The target was proteasome subunit beta type-3 from Picea mariana.

Target sequence: MSIFEYNGSALVAMVGKNCFAIASDRRLGVQLQTIATDFQRIFKIHDKLYVGLSGLATDVQTLYQRFAFRHKLYQLREERNMRPETFASLVSALLYEKRFGPYFCQPVIAGLGEDDKPFICTMDSIGAKELAKDFVVAGTAAESLYGACESMYKPDMEPEELFETISQALLSSIDRDCLSGWGGHVYVVSPNQVIERTLKGRMD

Starting nanobody, numbered sequentially along the chain: EVKLVESGGGLVQPGGSLRLSCAASGSDFSSLLMGWYRQTPGKQRDLVADIYSGFIPSYGDSVKGRFTISRDNTKNTVYLQMNSLKPEDTAVYYCYGFNDDLTEYWGQGTQVTVSS

Structure prediction before any mutation:
């Protein structure tokens, strides 16, 4: 079992019409043993920018703090929030800085950019970016998530439909992954509202 | 835990100068983002200046060229040198610290009054 599978995770982001969604499971595990069922993998950087962090749970908190600190410095000096593209470049650079002793973490970035245009991106553990127009996945459930997203995704979903779609993709995928689960946490973000929901899933 | 204590406020005539000091105790001072905010009654706190290791200090537009932030890591102290003071600089000045674990620290504030 690789270090990326030690804790297990499911993480997905999707693009909708002038909105995005990002969702994760809630399991913290040690291999096959579940330790907690309310573990946070999705963090708000600012009102229109979220980051999800898959992989080794101890690196999740460290990286979140590092990213959020650098965003705070930018806010103070530029007197504005980072656009998602700028944030993705920062994250990529910070991960690459440690390429010879990397964090065991794969981020997913989701946000609204200029003119509230949705943006999603994922990366490997050393910062190689993968951009997508529709969805990105990460974690031990990534193959199941990708299949569910391919089957369910439609372009230009409104926030309510996007919520239902990402929720179904997440829940169906964690049912097939013994290293993730215990429901999920979902954010759907549009220019004027945020939908935040805790999803109930199977407890076995 | 970091504690911040400001000093050096007071009454000064327009065109005058003051130097504020902020003594920090506790954690590793050199790793903190340090700064000064100011607040007038009924308004939100405005950033005056900030200083962080490895970056050039930054200033709010209304104080550029008149105020200088500096730090002395051996004394765990941040300074704000305020020159060419104007009545609009009248405010309570707060020392601010921000740790890489995202904890914010605030001083109790020191009053600066610029009037003839």
């Amino acid at each position: 079992m690789s270090i990326f599978e030690y804790n297990g995770s499911a993480l997905v982001a999707m693009v909708g019409k002038n909105c995005f969604a990002i969702a994760s499971d809630r399991r913290l595990g040690v291999q096959l043993q579940t330790i907690a069922t309310d573990f946070q993998r999705i963090f708000k950087i600012h009102d229109k920018l979220y980051v999800g962090l898959s992989g080794l749970a101890t690196d999740v908190q460290t990286l979140y703090q590092r990213f959020a600190f650098r965003h705070k410095l930018y806010q103070l000096r530029e007197e504005r929030n980072m656009r998602p593209e700028t944030f993705a470049s920062l994250v990529s650079a910070l991960l690459y800085e440690k390429r010879f002793g990397p964090y065991f973490c794969q981020p997913v970035i989701a946000g609204l950019g200029e003119d509230d245009k949705p943006f999603i991106c994922t990366m490997d553990s050393i910062g190689a970016k993968e951009l997508a127009k529709d969805f990105v996945v990460a974690g031990t459930a990534a193959e199941s998530l990708y299949g569910a997203c391919e089957s369910m995704y439609k372009p230009d979903m409104e926030p309510e439909e996007l919520f239902e779609t990402i929720s179904q993709a997440l829940l169906s995928s964690i049912d097939r992954d013994c290293l993730s689960g215990w429901g999920g946490h979902v954010y759907v973000v549009s220019p004027n509202q945020v939908i935040e929901r805790t999803l109930k899933g199977r407890m076995d | 835990e970091v504690k911040l204590v400001e000093s050096g406020g007071g009454l000064v005539q327009p065109g005058g100068s003051l130097r504020l000091s902020c003594a920090a105790s506790g954690s590793d001072f050199s790793s903190l983002l340090m700064g000064w905010y100011r607040q007038t009654p009924g308004k939100q706190r405005d950033l005056v200046a900030d200083i962080y290791s490895g970056f050039i200090p930054s200033y709010g537009d209304s104080v550029k060229g008149r105020f200088t932030i500096s730090r002395d890591n051996t004394k765990n102290t941040v300074y704000l040198q305020m020159n060419s003071l104007k009545p609009e600089d009248t405010a309570v000045y707060y020392c601010y610290g921000f740790n890489d674990d995202l904890t914010e620290y605030w001083g109790q504030g020191t009053q600066v009054t610029v009037s003839s």

All structures and binding effects described here were computed, and none was measured.

## Round 1

The binder bearing P57W and F98W was predicted to stick far less well than the starting design, which remained the template (the best design so far). In CDR2, Pro57 had only grazed target Arg77, while Phe98 in CDR3 had rested against target Phe69 and Lys72. The variant could not be placed reliably, so crowding by either tryptophan was only a possible explanation.

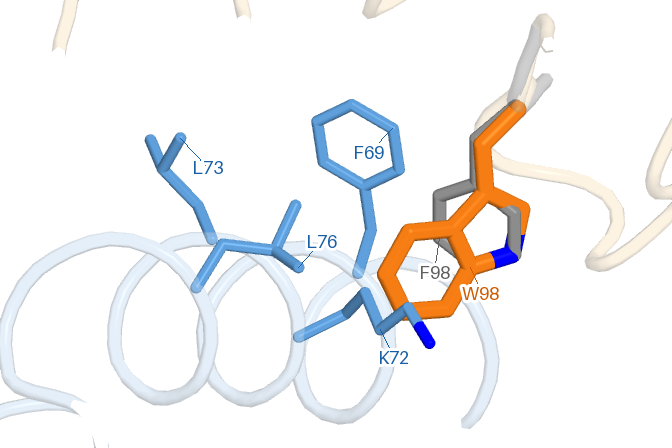
F98W laid onto the earlier pose near target Phe69, Lys72, Leu73 and Leu76, with the old side chain gray, the new one orange and target residues blue. These views use one predicted model apiece and draw its polar contacts as dashes; the description keeps to bonds found in a majority of the models.

## Round 2

I51D in CDR2 and L102W in CDR3 strongly disfavored predicted binding. Ile51 had been marginal to the interface, but Leu102 had lain against target Tyr64, Gln65, Ala68 and Phe69. No dependable pose emerged. Tryptophan may have been too large there, or aspartate may have disturbed the nanobody's fold.

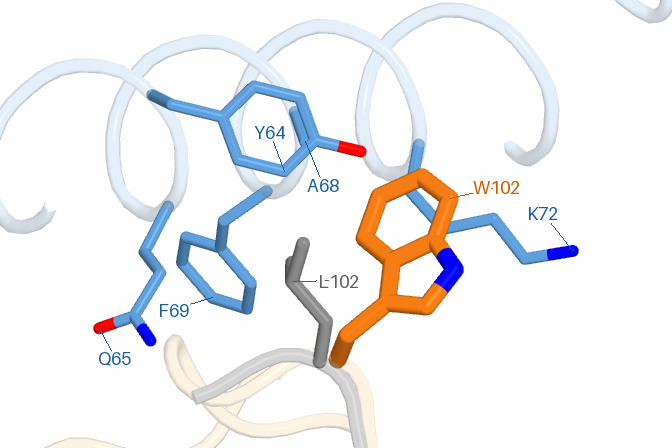
L102W beside target Tyr64, Gln65, Ala68, Phe69 and Lys72.

## Round 3

With L33I, S58Y and D101Q, the modelled complex seemed more loosely bound. Leu33 in CDR1 had contacted target Phe69, Leu73 and Leu76, Ser58 had met target Arg77, and Asp101 had brushed target Gln65. Isoleucine branches nearer the backbone and may have fitted the hydrophobic patch less well, but the pose was uncertain.

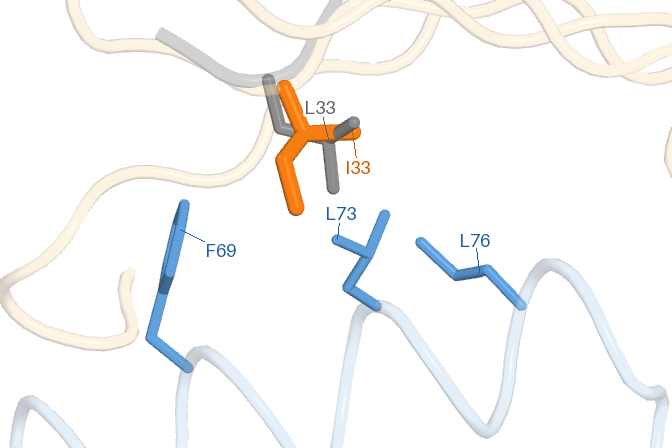
L33I beside target Phe69, Leu73 and Leu76.

## Round 4

For Y96H and L102I, both in CDR3, predicted binding fell sharply. Tyr96 had made only slight contact with target Lys72, whereas Leu102 had touched four target residues. Isoleucine preserved leucine's hydrophobicity but not its shape. Without a trustworthy pose, neither replacement could be singled out.

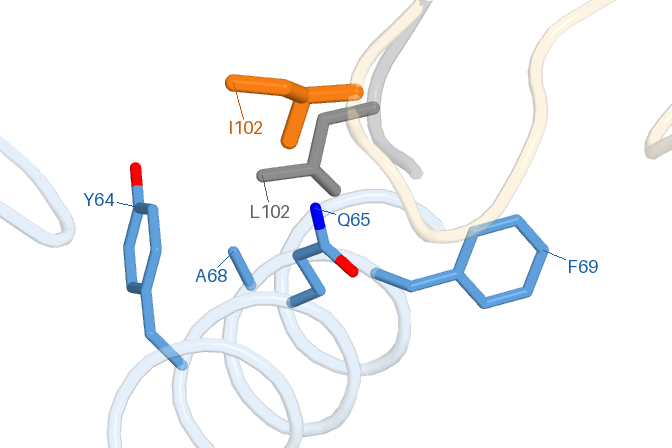
L102I laid onto the earlier pose near target Tyr64, Gln65, Ala68 and Phe69.

## Round 5

The binder carrying P57S, N99I and D101T was expected to hold the target much more weakly than the template. The original residues had merely skimmed target Arg77, Phe69 and Gln65, respectively, and the variant had no settled position. The contacts did not explain the loss.

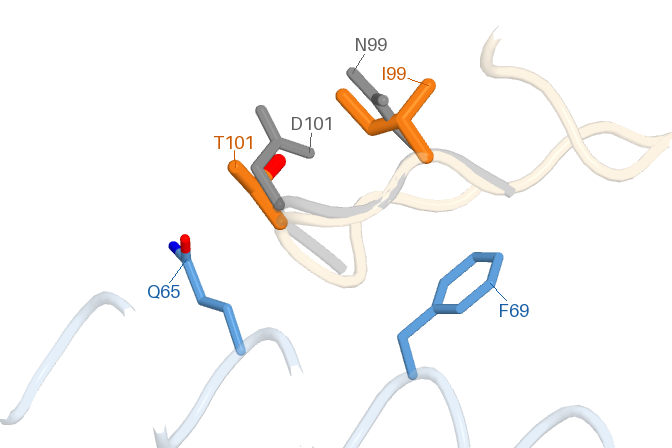
N99I and D101T laid onto the earlier pose near target Gln65 and Phe69.

## Round 6

F98W and D100L together weighed heavily against computed binding. Both original CDR3 residues had leaned on target Phe69, and no reliable pose formed. This second loss involving Trp98 suggested limited room at that position, although the tryptophan had not been tested alone.

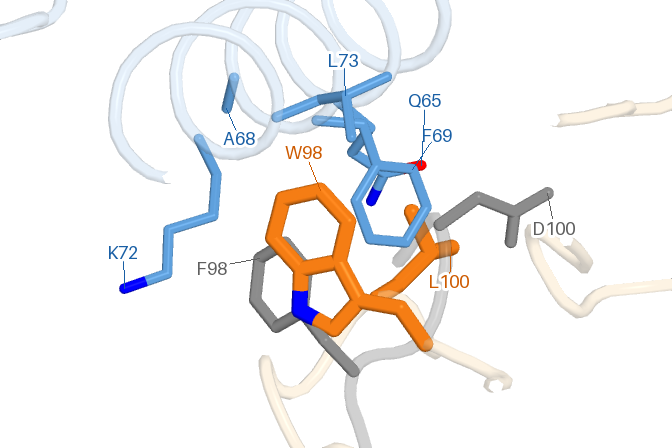
F98W and D100L beside target Gln65, Ala68, Phe69, Lys72 and Leu73.

## Round 7

With I56A, S58Y and F98L, the predicted complex seemed far more tightly bound, and this variant became the template. Ala56 lost the backbone hydrogen bond that Ile56 had made to target Arg77. Tyr58, however, lay against that arginine and hydrogen-bonded to its backbone, while the smaller Leu98 kept the contacts with target Phe69 and Lys72.

Elsewhere, binder Leu47, Tyr96 and Leu102 gained contacts with target Arg77, Leu76 and Lys72, respectively. Binder Leu33, Phe55 and Leu102 lost those with target Phe69, Leu73 and Tyr64. The nanobody may have settled more comfortably against the helical surface, but no single replacement could take the credit, and S58Y had also been part of the loss in round 3.

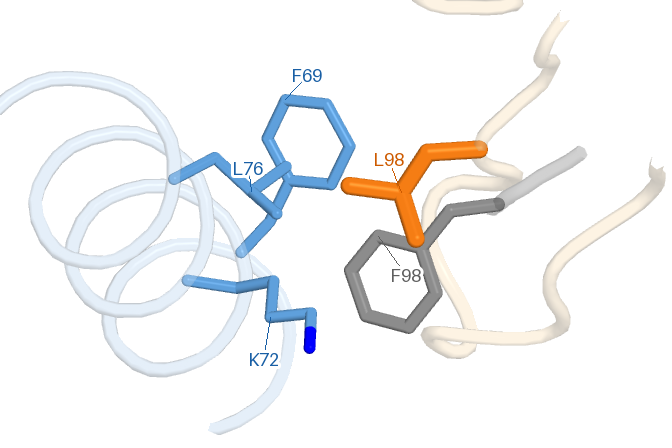
F98L beside target Phe69, Lys72 and Leu76.

## Round 8

After Y52N, F55I and D101N, predicted binding stayed about level, and the template was kept. Asn52 touched target Phe69 as Tyr52 had, but Ile55 largely gave up the contact of Phe55 with target Arg70. A new hydrogen bond from Asn101 to target Gln65, and renewed contact between binder Leu33 and target Phe69, may have compensated.

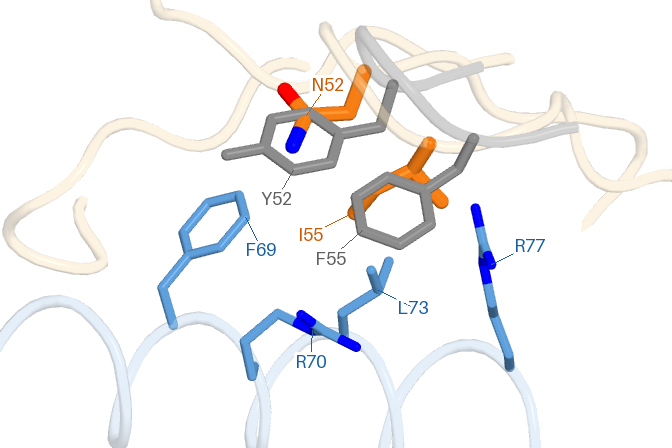
Y52N and F55I beside target Phe69, Arg70, Leu73 and Arg77.

## Round 9

The binder bearing Y52F and Y96E was predicted to attach far more poorly than the template. Tyr52 had contacted target Phe69 and Tyr96 target Leu76; the new pose was unreliable. Since position 52 had accepted asparagine, the likelier cause was a charged glutamate facing the hydrophobic Leu76.

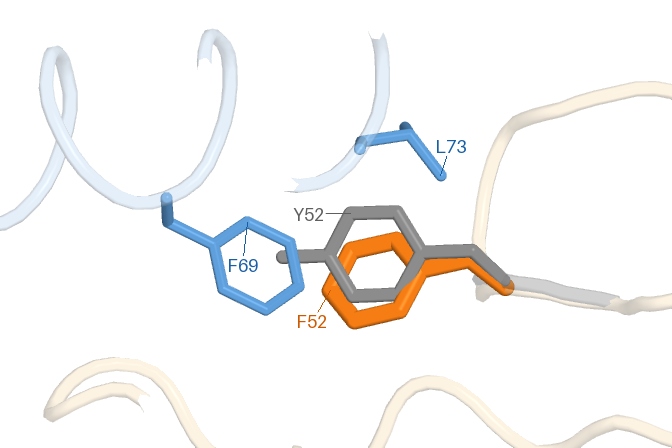
Y52F laid onto the earlier pose near target Phe69 and Leu73.

## Round 10

F55E and D100T favored predicted binding, and both were carried into the new template. Phe55 had simply rested on target Arg70, whereas Glu55 formed a salt bridge with it. Asp100 had by then only grazed target Gln65 and Phe69, while Thr100 sat against Phe69. Charge pairing and a less polar neighbor for the aromatic ring were both plausible contributors.

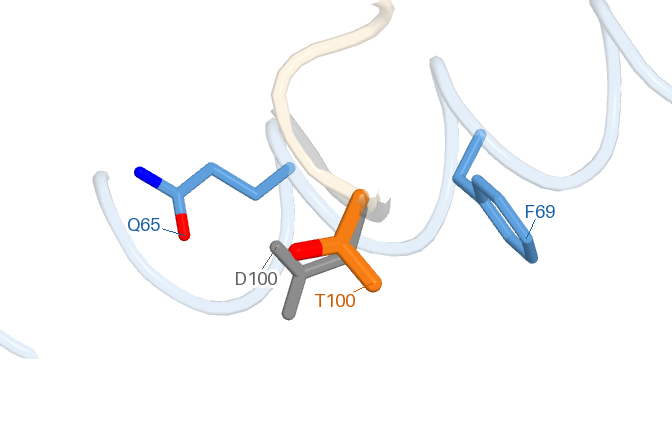
D100T beside target Gln65 and Phe69.

## Round 11

With S53G and N99D, the modelled complex seemed about as tightly bound, so neither was retained. Position 53 in CDR2 had no persistent target contact in either form, and Asp99, like Asn99, only brushed target Phe69. Both positions appeared peripheral.

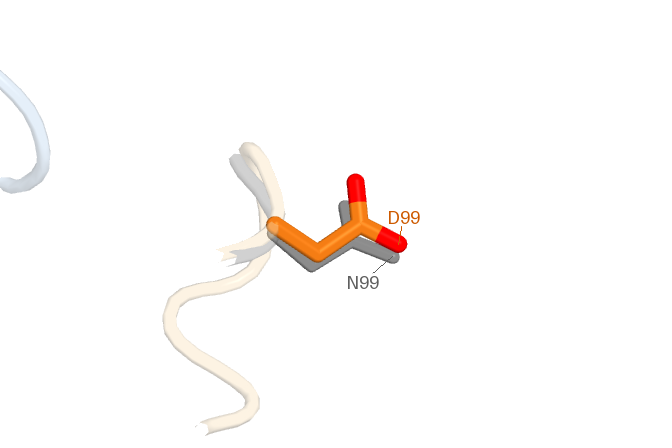
N99D, with no target residue close enough to be drawn.

## Round 12

For Y52P and T100P, computed binding held roughly steady, leaving the template unchanged. Pro52 lost contact with target Phe69, Pro100 kept only a glancing one, and binder Tyr58 no longer hydrogen-bonded to target Arg77. These losses did not account for the level outcome, which suggested that none of the three contacts was essential.

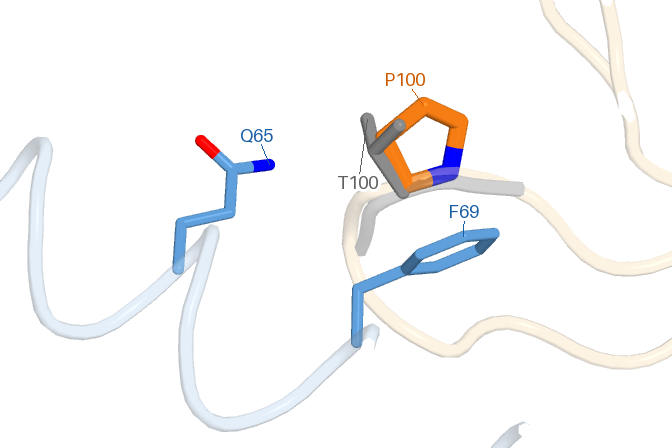
T100P beside target Gln65 and Phe69.

## Round 13

The binder with Y52M and Y58W was expected to stick about as well as the template, which stayed in place. Met52 preserved the contact with target Phe69. Trp58 still covered target Arg77 without the hydrogen bond, and framework Leu47 gained contact with target Leu76. An aromatic face against the arginine may have mattered more than the tyrosine hydroxyl.

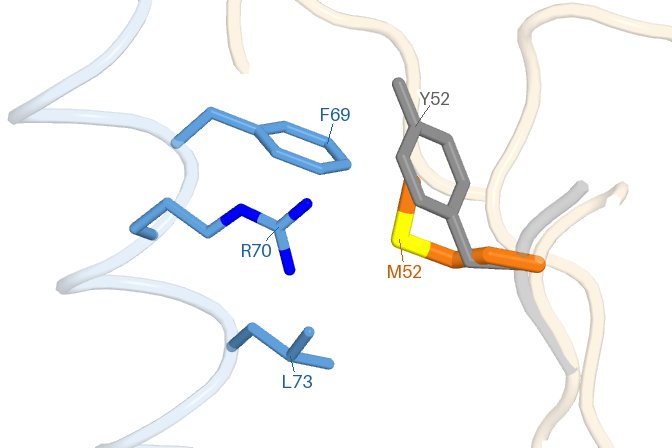
Y52M beside target Phe69, Arg70 and Leu73.

## Round 14

Y58R and L102F markedly disfavored modelled binding, and no credible pose remained. Arginine put a positive charge where Tyr58 had met target Arg77, inviting repulsion. Phenylalanine added bulk where Leu102 had fitted against target Ala68, Phe69 and Lys72. Either could have been responsible.

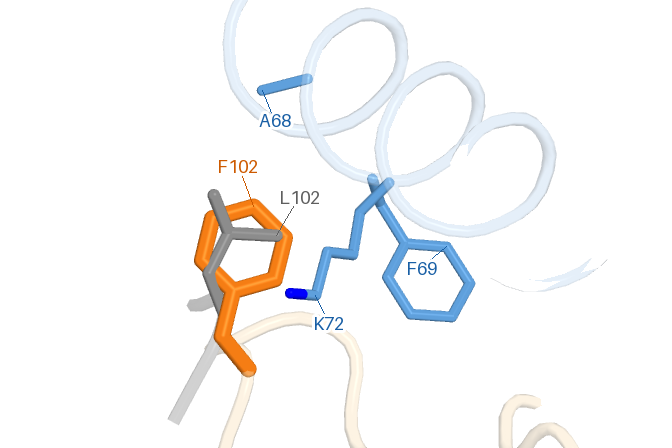
L102F beside target Ala68, Phe69 and Lys72.

## Round 15

With Y52R and E104R, the predicted complex seemed far looser and had no dependable geometry. Glu104 in CDR3 had formed a salt bridge with target Lys72, so the reversal probably exchanged attraction for repulsion. Arg52, replacing a contact with target Phe69, added further positive charge near an already basic surface.

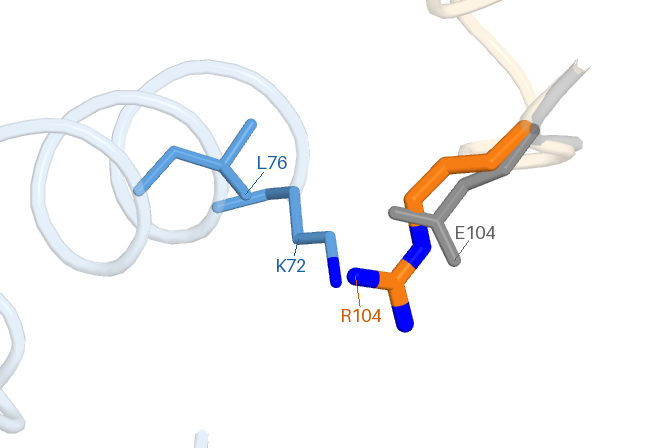
E104R laid onto the earlier pose near target Lys72 and Leu76.

## Round 16

After E55G and T100L, predicted binding was essentially unchanged, as was the template. Gly55 gave up the salt bridge to target Arg70, while Leu100 kept the contact with target Phe69 and added Gln65. Either the bridge was dispensable or the extra packing offset its loss. Tolerance of Leu100 also pointed toward Trp98 as the problem in round 6, although the template had differed.

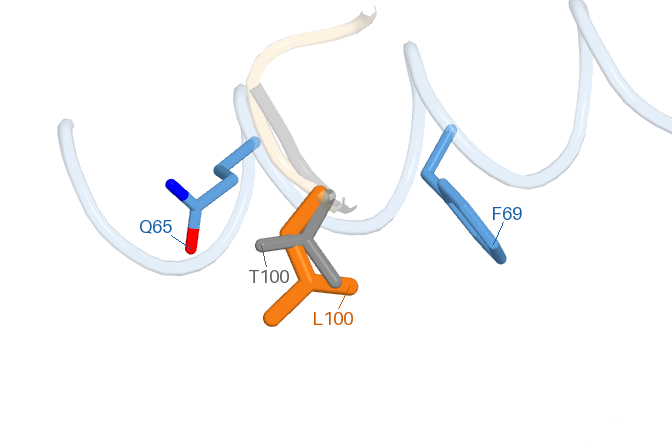
T100L beside target Gln65 and Phe69.

## Round 17

The binder bearing D50V, Y58F and L102S was predicted to grip far more weakly and could not be positioned reliably. Valine removed the salt bridge from Asp50 in CDR2 to target Arg77, and phenylalanine removed the hydroxyl of Tyr58. Serine was probably too small and polar to reproduce the packing of Leu102. Because the Tyr58 hydrogen bond had been expendable earlier, the other two replacements were more suspect.

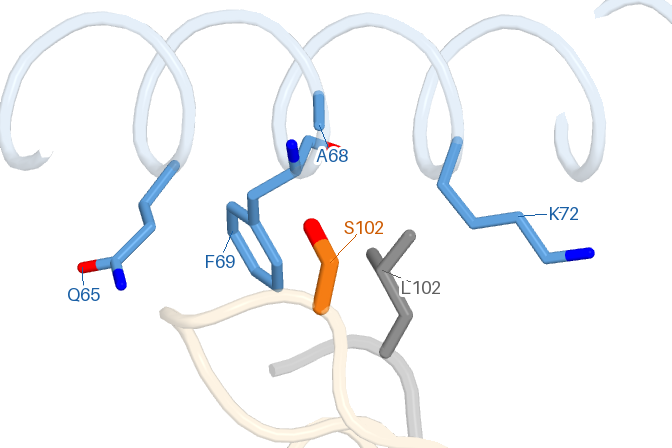
L102S beside target Gln65, Ala68, Phe69 and Lys72.

## Round 18

D50V and E55D strongly disfavored computed binding. Val50 touched target Leu76 instead of pairing with Arg77, and in a shifted pose the shorter Asp55 paired with target Arg77 instead of Arg70. Despite new contacts with target Tyr64, Leu73 and Glu79, the binder lost the Tyr58 hydrogen bond and the packing of Leu47 and Tyr96. As position 55 had tolerated glycine, losing Asp50 as an anchor was the likelier cause.

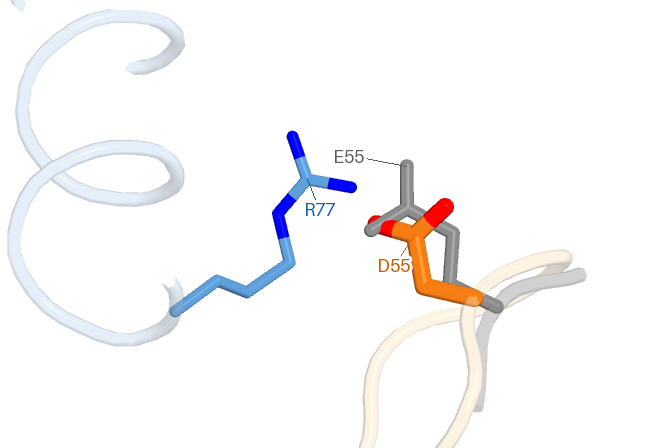
E55D near target Arg77, with the old binder laid onto the new pose.

## Final design

The best design was the template from round 10, carrying F55E, I56A, S58Y, F98L and D100T. It had a confidently modelled interface and was predicted to bind far better than the starting nanobody.

Final sequence: EVKLVESGGGLVQPGGSLRLSCAASGSDFSSLLMGWYRQTPGKQRDLVADIYSGEAPYYGDSVKGRFTISRDNTKNTVYLQMNSLKPEDTAVYYCYGLNTDLTEYWGQGTQVTVSS

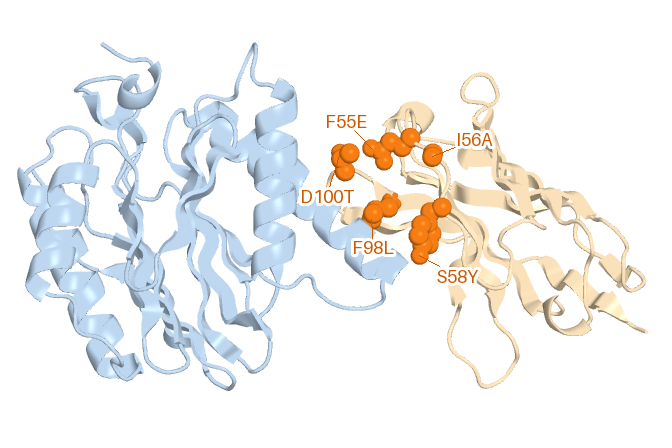
The final complex, with the target pale blue, the binder pale orange and side chains that differ from the start shown as orange spheres.

## What the predictions favored

The predictions favored hydrophobic packing on the target's helical surface, flanked by acidic binder residues. Leu98 and Leu102 covered target Phe69 and Lys72, Leu33 met target Leu73, and Tyr96 met target Leu76. Target Arg77 was held by the charge of Asp50, an aromatic residue at position 58 and framework Leu47. Glu104 paired with target Lys72, and Glu55 made a less critical pair with target Arg70. Positions 52 and 100 accepted several uncharged side chains.

The predictions argued against removing Asp50, placing arginine near the target's basic residues, enlarging position 98 to tryptophan, or replacing Leu33, Tyr96 or Leu102. Because every replacement was tested alongside others, these preferences remained inferences.